Mutating a minibinder against a KaiC-like protein

The target is a KaiC-like domain-containing protein from the TACK group.

Target sequence: MTEIIPCTNEEVDRQFGGGIPFPTLMLIEGDHGTGKSALAAQFMKGFLNSDKKILCVTENTVKEYIENMKAITFNFSTAFLRNRLTIMPLHMYGVQWNREQSSYLLPVVGKYIGNSFKEHNCVVIDSLSLLTVFSDASRILEFFTQCKYLVARGMSIIITIHPEDIPPDLRMRVKGGVDVYLKLGSTNIGGKDVKTLKIVKLIGSKENTDSGFAFEVDMTFGIKIVPISMANA

Starting binder sequence: DDDNVNLDDLTEAEAEAYVAKNTRKQIALMKELYDMLVKASKESGSEKIARLVKESFEIHAAIKKKVASEELHA

Here is the predicted structure of the unmutated complex.
């Protein structure tokens, strides 16, 4: 049975009908600087607040991850110390994987997630780019099939991607297989760039939702909804 | 499980022991992944890679200790 888990930000929760469905397979797509990591962190905060254990696979070091998240209001220190959040740097310190070695990252991570299923309620992969750089289409499809299997068994998986991470010929199959699909972008309002979020797909919500919103990532308030309707419809 | 311990309720010695235990548990999870990566990349016999893996665990432990010190003395 699907729960609805608030993210501890009431403005964001209202946009999603009270919170994020759990378990879910969620895909957050956007270019650099569109707020993918901030949005994933907001949902992680909600999951931690609901006593979920999280594995976060990251390109960053543990120090970088903690500091970067604090800079945008997400203090994960206590969760990290209590093992409620496992921060898993994919690249070992000082390791430079060659092309062949990098091609094995995706299937290894997929198998690892499956092997550690009971250790975590949620896996966050920020970002999938770090796993797909030399992967072929069949490995990418197998990875998403594994994710669907794990979600069907009760794990939530949040994946951030750059638009080019999924080969064009797989995009429809991947997008059709996820439960939540969020597309991030940017727009200019009054000379200032603000971020945008489109809710392309939201399976498991108990309420009708709007199609999206504008936001900014504020150093004091975190994710802050920006009104974009000024009689411009 | 110890996952819901309030660090503010512990003495300094108890907090250090708790964090050290949690560090060993997380390093064990990291070791599982890194061993799989090393095996898949056919680097199981590399002394350079083994050293870098060990350094990664030492860095993780040092970061966790520093974070704990900051939280206990805030």
């Amino acid at each position: 049975m699907t729960e609805i888990i608030p993210c501890t930000n009431e403005e964001v929760d209202r946009q999603f009908g009270g919170g994020i469905p759990f378990p879910t397979l969620m895909l957050i797509e956007g270019d650099h600087g569109t707020g993918k990591s901030a949005l994933a962190a907001q949902f992680m905060k909600g999951f931690l607040n609901s006593d979920k254990k999280i594995l976060c696979v990251t390109e960053n070091t543990v120090k970088e991850y903690i500091e970067n998240m604090k800079a945008i209001t997400f203090n994960f220190s206590t969760a990290f110390l209590r093992n409620r959040l496992t921060i898993m740097p994919l690249h070992m310190y000082g390791v430079q994987w060659n092309r062949e070695q990098s091609s094995y990252l995706l299937p290894v991570v997929g198998k690892y997630i499956g092997n550690s299923f009971k250790e975590h309620n949620c896996v966050v992969i920020d970002s999938l780019s770090l796993l797909t750089v030399f992967s072929d289409a069949s490995r990418i499809l197998e990875f998403f099939t594994q994710c669907k299997y794990l979600v069907a068994r009760g794990m939530s998986i949040i994946i951030t991607i750059h638009p080019e991470d999924i080969p064009p010929d797989l995009r429809m199959r991947v997008k059709g297989g996820v439960d939540v699909y969020l597309k991030l972008g940017s727009t200019n309002i009054g000379g200032k760039d603000v971020k945008t979020l489109k809710i392309v797909k939201l399976i498991g919500s108990k309420e009708n939702t709007d199609s999206g919103f504008a936001f900014e990532v504020d150093m004091t308030f975190g994710i802050k909804i920006v009104p974009i309707s000024m009689a411009n419809a | 499980d110890d996952d819901n311990v309030n660090l503010d309720d512990l003495t300094e010695a108890e907090a250090e022991a708790y964090v050290a235990k949690n560090t060993r548990k997380q390093i064990a999870l990291m070791k599982e992944l890194y061993d799989m990566l090393v095996k898949a990349s056919k680097e199981s016999g590399s002394e350079k890679i083994a050293r870098l893996v060990k350094e990664s665990f030492e860095i993780h432990a040092a970061i966790k200790k520093k974070v704990a010190s900051e939280e206990l003395h805030a």

All structures and binding effects here come from computation, not from measurement.

Step 1. With phenylalanine in place of Leu29 and aspartate in place of Glu55, the binder is predicted to bind far more weakly than the starting design, the first incumbent. Leu29, in helix 1, makes a backbone hydrogen bond with target Tyr112, while Glu55, in helix 2, only grazes target Tyr93. The variant has no reliable pose, and neither mutation can be singled out.

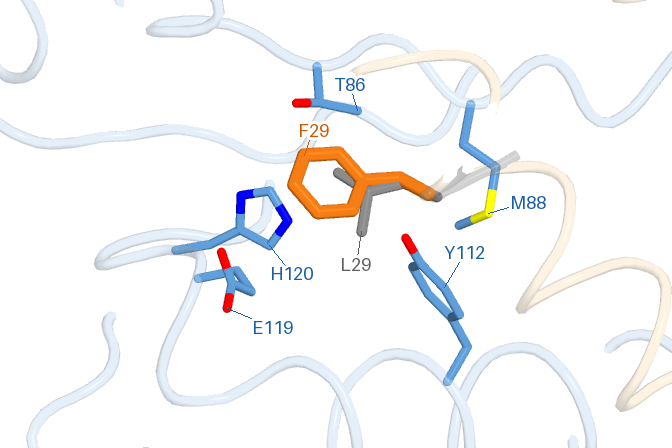
Phenylalanine in place of Leu29 near target Met88 and Tyr112, with the old side chain gray, the new one orange and target residues blue. In every panel, a dashed line is a polar contact in that particular model; a bond that most other predictions lack is treated as absent in the text.

Step 2. Tyrosine in place of Val5, with methionine in place of Ala40, is strongly disfavored by the calculation. Val5, in the N-terminal loop, skims target Arg82, and Ala40, in helix 1, rests against target Tyr104. Both replacements add bulk, but no dependable complex emerges to show whether either crowds the target.

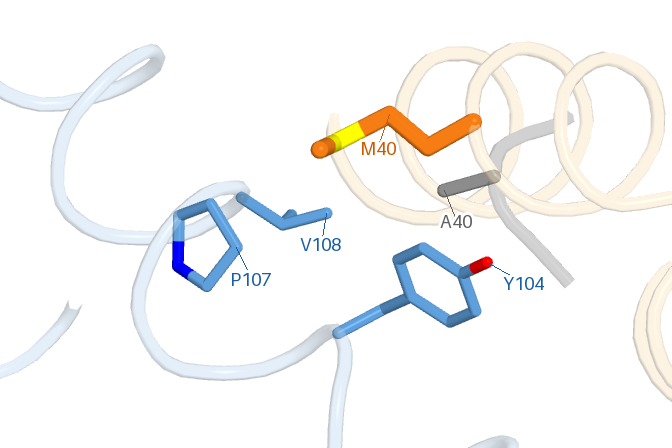
Methionine in place of Ala40, with target Tyr104, Pro107 and Val108.

Step 3. Tryptophan in place of both Asp3 and Glu70 is expected to reduce affinity sharply. Asp3, in the loop, forms salt bridges with target Lys53 and Arg84, whereas Glu70, in helix 2, hardly reaches target Lys70. Removing acids beside these basic residues may be costly, though the variant's placement is too uncertain to tell.

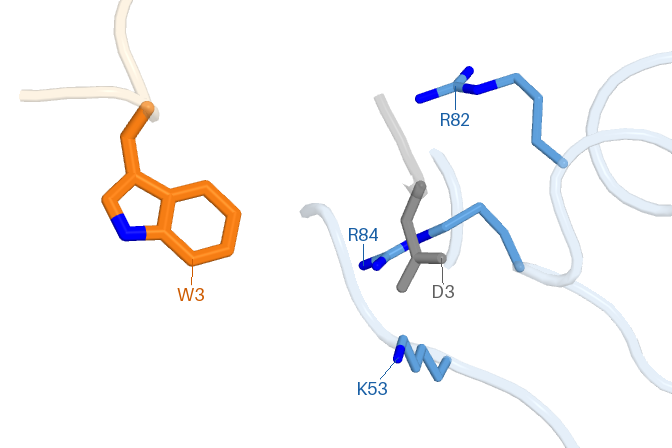
Tryptophan in place of Asp3, laid onto the earlier pose, with target Lys53, Arg82 and Arg84.

Step 4. Histidine in place of Lys25 and tryptophan in place of Met30, both in helix 1, give a design far inferior by the score. Lys25 only brushes target Asn83, but Met30 lies against target Met88. A rigid indole may not fit where flexible methionine does; without a trustworthy pose, that remains a guess.

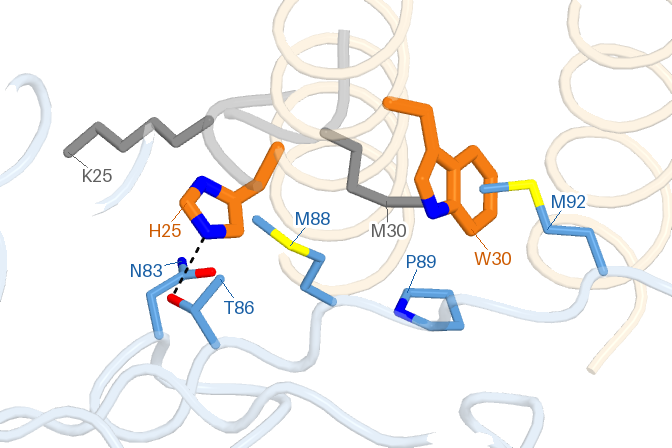
Tryptophan in place of Met30 and histidine in place of Lys25, with target Asn83, Met88 and Pro89.

Step 5. Tyrosine in place of Val5, now alone, is predicted to bind much worse, again with no settled pose. Valine's marginal contact with target Arg82 does not explain this. The mutation could account for step 2 by itself, leaving methionine at position 40 unjudged.

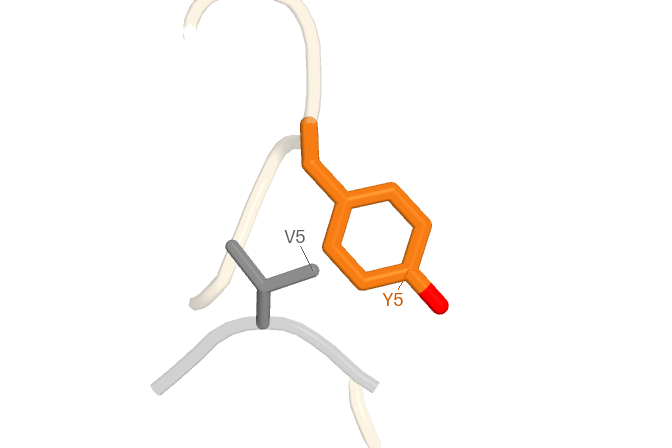
Tyrosine in place of Val5, laid onto the earlier pose, with no target residue near enough to draw.

Step 6. The calculation disfavors serine in place of Ala40 combined with threonine in place of Ile59. In helix 2, Thr59 keeps isoleucine's packing on target Tyr93 and adds a hydrogen bond to it, but Ser40 leaves target Tyr104 and merely grazes Val108. Binder Tyr34, Glu43 and Ser56 also lose contacts with target Met92, Gln101 and Tyr93, respectively. The new bond apparently cannot offset these losses.

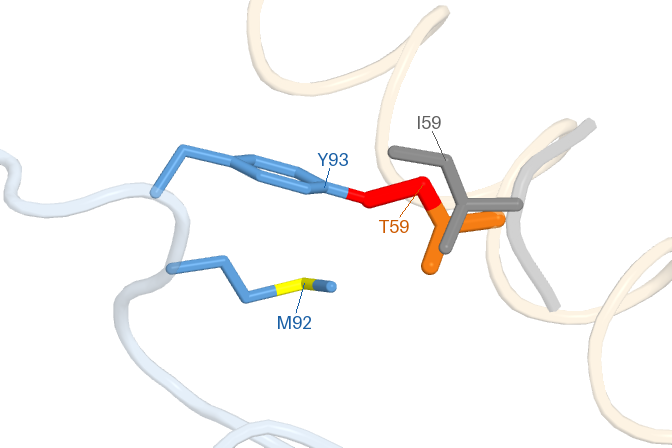
Threonine in place of Ile59, with target Met92 and Tyr93.

Step 7. Isoleucine in place of Met36 is predicted to bind far more weakly. Methionine reaches from helix 1 to target Val108, Lys111 and Tyr112, while the variant cannot be placed with confidence. Isoleucine branches close to the backbone, which may suit this helical site poorly.

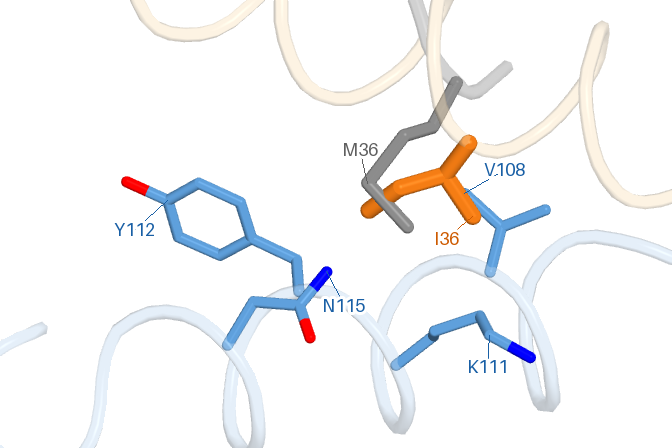
Isoleucine in place of Met36, with target Val108, Lys111, Tyr112 and Asn115.

Step 8. Arginine in place of Lys64, with glutamate in place of Lys65, is expected to enhance affinity. From helix 2, Arg64 retains lysine's hydrogen bonds to target Asn83 and the Phe80 backbone, and trades packing on Leu81 for a bond to its backbone. Glu65, like Lys65, has no lasting target contact. Elsewhere, binder Val38 and Ile49 gain packing on target Met92 and Val95, while binder Glu32 loses target Tyr112. Arginine's additional hydrogen-bond donors are a plausible cause, but the mutations are not separated. Both pass into the new incumbent.

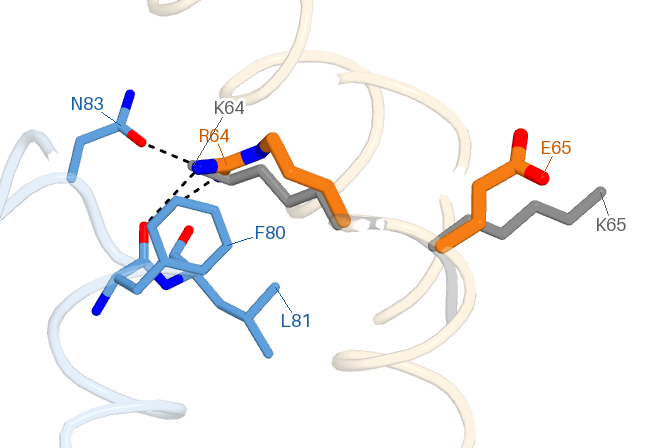
Arginine in place of Lys64 and glutamate in place of Lys65, with target Phe80, Leu81 and Asn83.

Step 9. With tryptophan in place of Leu37, the binder is predicted to bind more tightly. Leucine, in helix 1, touches target Met92, Leu105 and Val108. Tryptophan gives up Val108 but spreads onto Leu90, His91 and Trp97, so its broad ring probably fills this largely hydrophobic pocket more fully. Binder Tyr34 gains a hydrogen bond to the target His91 backbone, and binder Gln26 exchanges its bond to target Thr86 for bonds to the Phe80 and Leu85 backbones. This design becomes the incumbent.

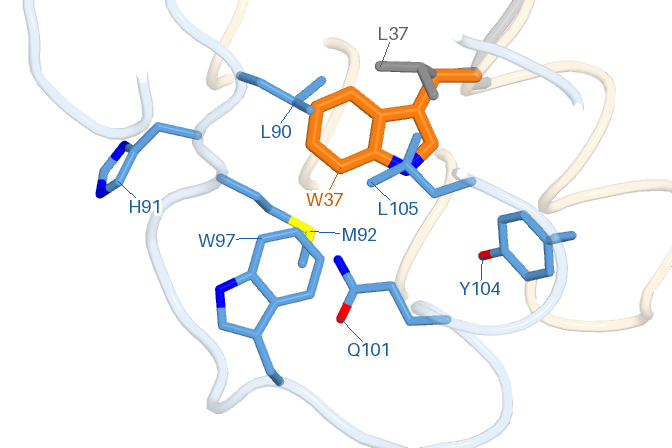
Tryptophan in place of Leu37, with target Leu90, His91, Met92, Trp97 and Leu105.

Step 10. Valine in place of Ala68 leaves predicted affinity about the same. Alanine, in helix 2, already meets target Phe80, and valine extends that contact to Leu81. The extra packing brings no clear benefit, and Ala68 stays.

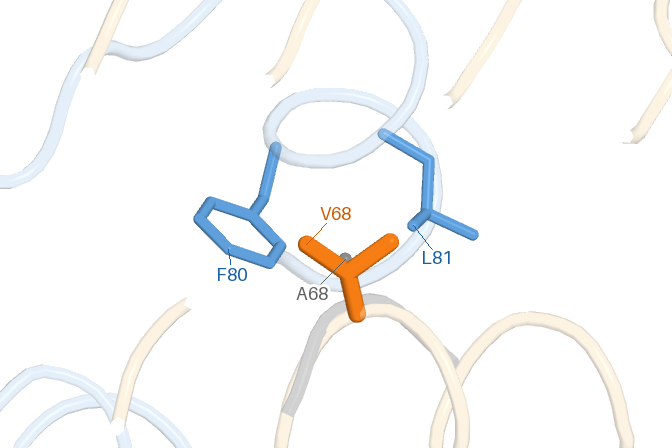
Valine in place of Ala68, with target Phe80 and Leu81.

Step 11. Glutamine in place of Asp3, together with valine in place of His60, is predicted to bind worse. Gln3 loses aspartate's salt bridge with target Arg84 and its backbone hydrogen bond with Arg82. His60, in helix 2, nestles against target Pro89, His91 and Tyr93 and hydrogen-bonds to His91, whereas the short, nonpolar valine scarcely reaches target Val62 and Tyr93. Either loss could be responsible, and neither mutation is kept.

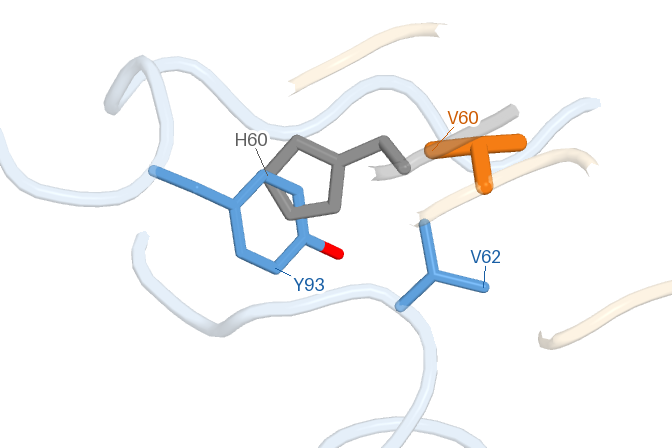
Valine in place of His60, with the old binder laid onto the new pose beside target Val62 and Tyr93.

Step 12. Tyrosine in place of Trp37 is roughly level with the incumbent by the score. It retains target Leu90, Met92 and Leu105, swaps His91 and Trp97 for Tyr104 and Val108, and hydrogen-bonds to the Leu105 backbone. The pocket seems to accept either large aromatic side chain. Trp37 remains.

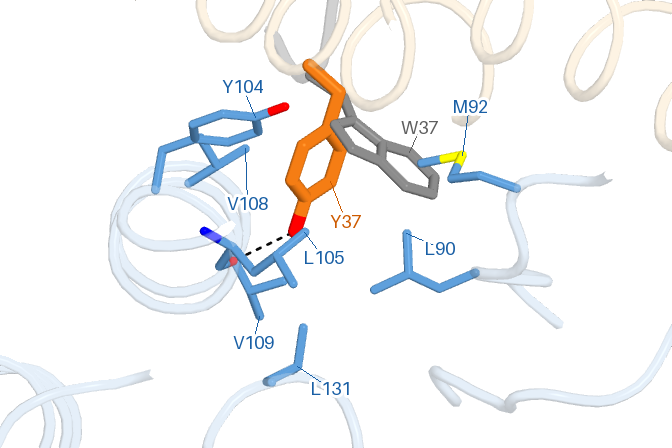
Tyrosine in place of Trp37, with target Leu90, Met92, Tyr104, Leu105 and Val108.

Step 13. Leucine in place of Tyr18 and proline in place of Ala40 are expected to reduce affinity greatly. In the incumbent, these helix 1 residues lean on target Arg82 and Tyr104, respectively; the variant yields no credible pose. Proline lacks the amide hydrogen a helix needs and is a reasonable suspect, although it is not tested alone.

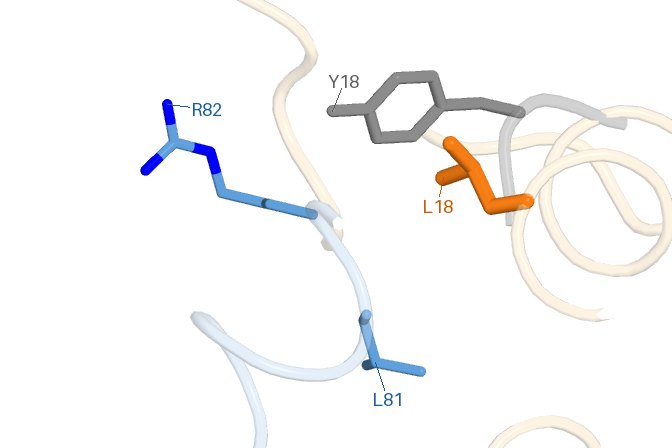
Leucine in place of Tyr18, laid onto the earlier pose, with target Leu81 and Arg82.

Step 14. Leucine in place of Met36 makes no appreciable difference to predicted binding. It keeps target Lys111 and Tyr112 but loses Val108. Binder Glu32 regains packing on target Tyr112, while binder Lys39 comes near the like-charged target Lys111. These changes may roughly cancel, and Met36 stays.

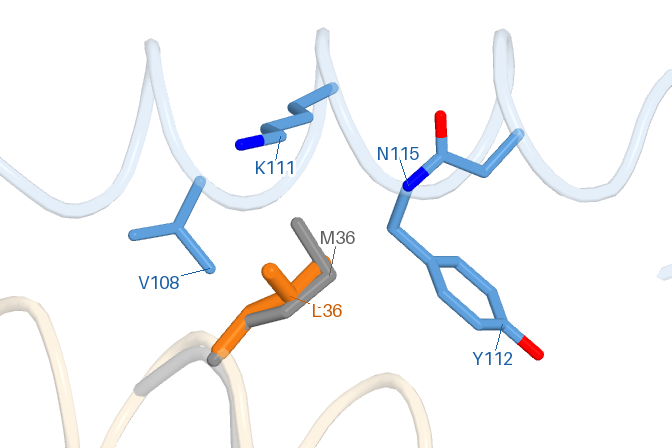
Leucine in place of Met36, with target Val108, Lys111, Tyr112 and Asn115.

Step 15. Aspartate in place of Met36 is neither favored nor disfavored by the calculation, so the incumbent stands. A salt bridge with target Lys111 replaces methionine's packing and seems to compensate for it. Neither aspartate nor leucine branches at the beta carbon, which fits a shape problem for isoleucine, though step 7 used an earlier incumbent.

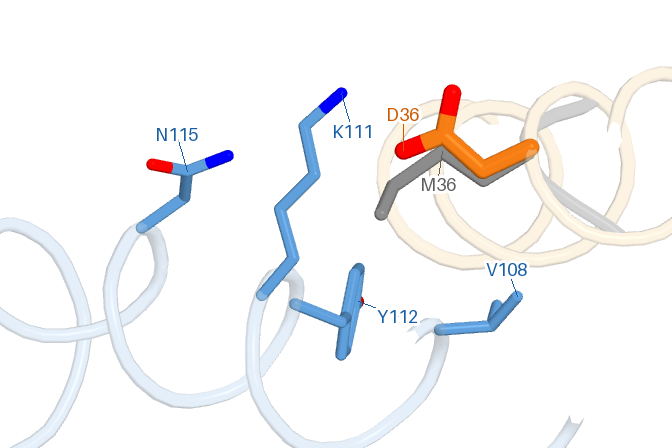
Aspartate in place of Met36, with target Val108, Lys111, Tyr112 and Asn115.

Step 16. With tyrosine in place of Glu70, expected affinity is essentially unchanged. Glutamate now forms a salt bridge with target Lys63, and tyrosine finds no steady partner. That bridge, near the end of helix 2, probably contributes little. The mutation is not adopted.

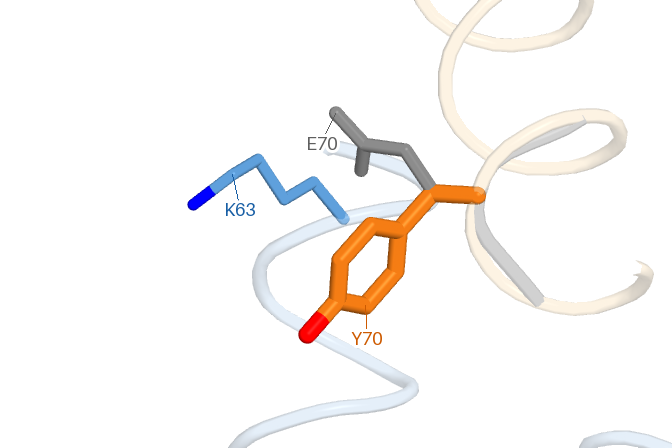
Tyrosine in place of Glu70, with target Lys63.

The best design overall comes from step 9 and carries Trp37, Arg64 and Glu65. It is predicted to bind far better than the start, with a confidently modelled interface.

Final binder sequence: DDDNVNLDDLTEAEAEAYVAKNTRKQIALMKELYDMWVKASKESGSEKIARLVKESFEIHAAIREKVASEELHA

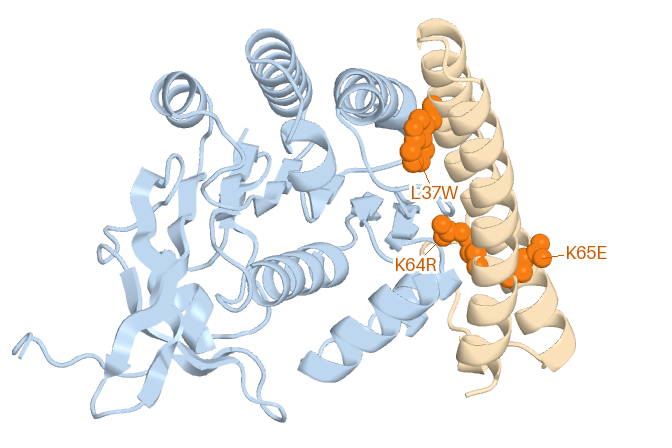
The whole final complex, with the target pale blue, the binder pale orange and side chains that differ from the start as orange spheres.

The predictions favor a large aromatic residue at binder position 37, tryptophan or tyrosine, against target Leu90, Met92 and Leu105. They also favor Arg64, tested only alongside Glu65; in the final model it lies on target Phe80 and hydrogen-bonds to the Ile87 backbone. Around these, binder Met30 and Leu33 cover target Met88, and binder Gln26 and Tyr34 bond to the target's backbone. An acid at position 3 near target Arg84, histidine at 60 beside target His91, and alanine at 40 on target Tyr104 look worth keeping, although each is changed only in combination. Position 36 accepts methionine, leucine or aspartate beside target Lys111, and positions 68 and 70 show some latitude. The calculations argue against tyrosine at position 5 and isoleucine at 36 and, less certainly, against bulky rings at 29 and 30 or proline within helix 1.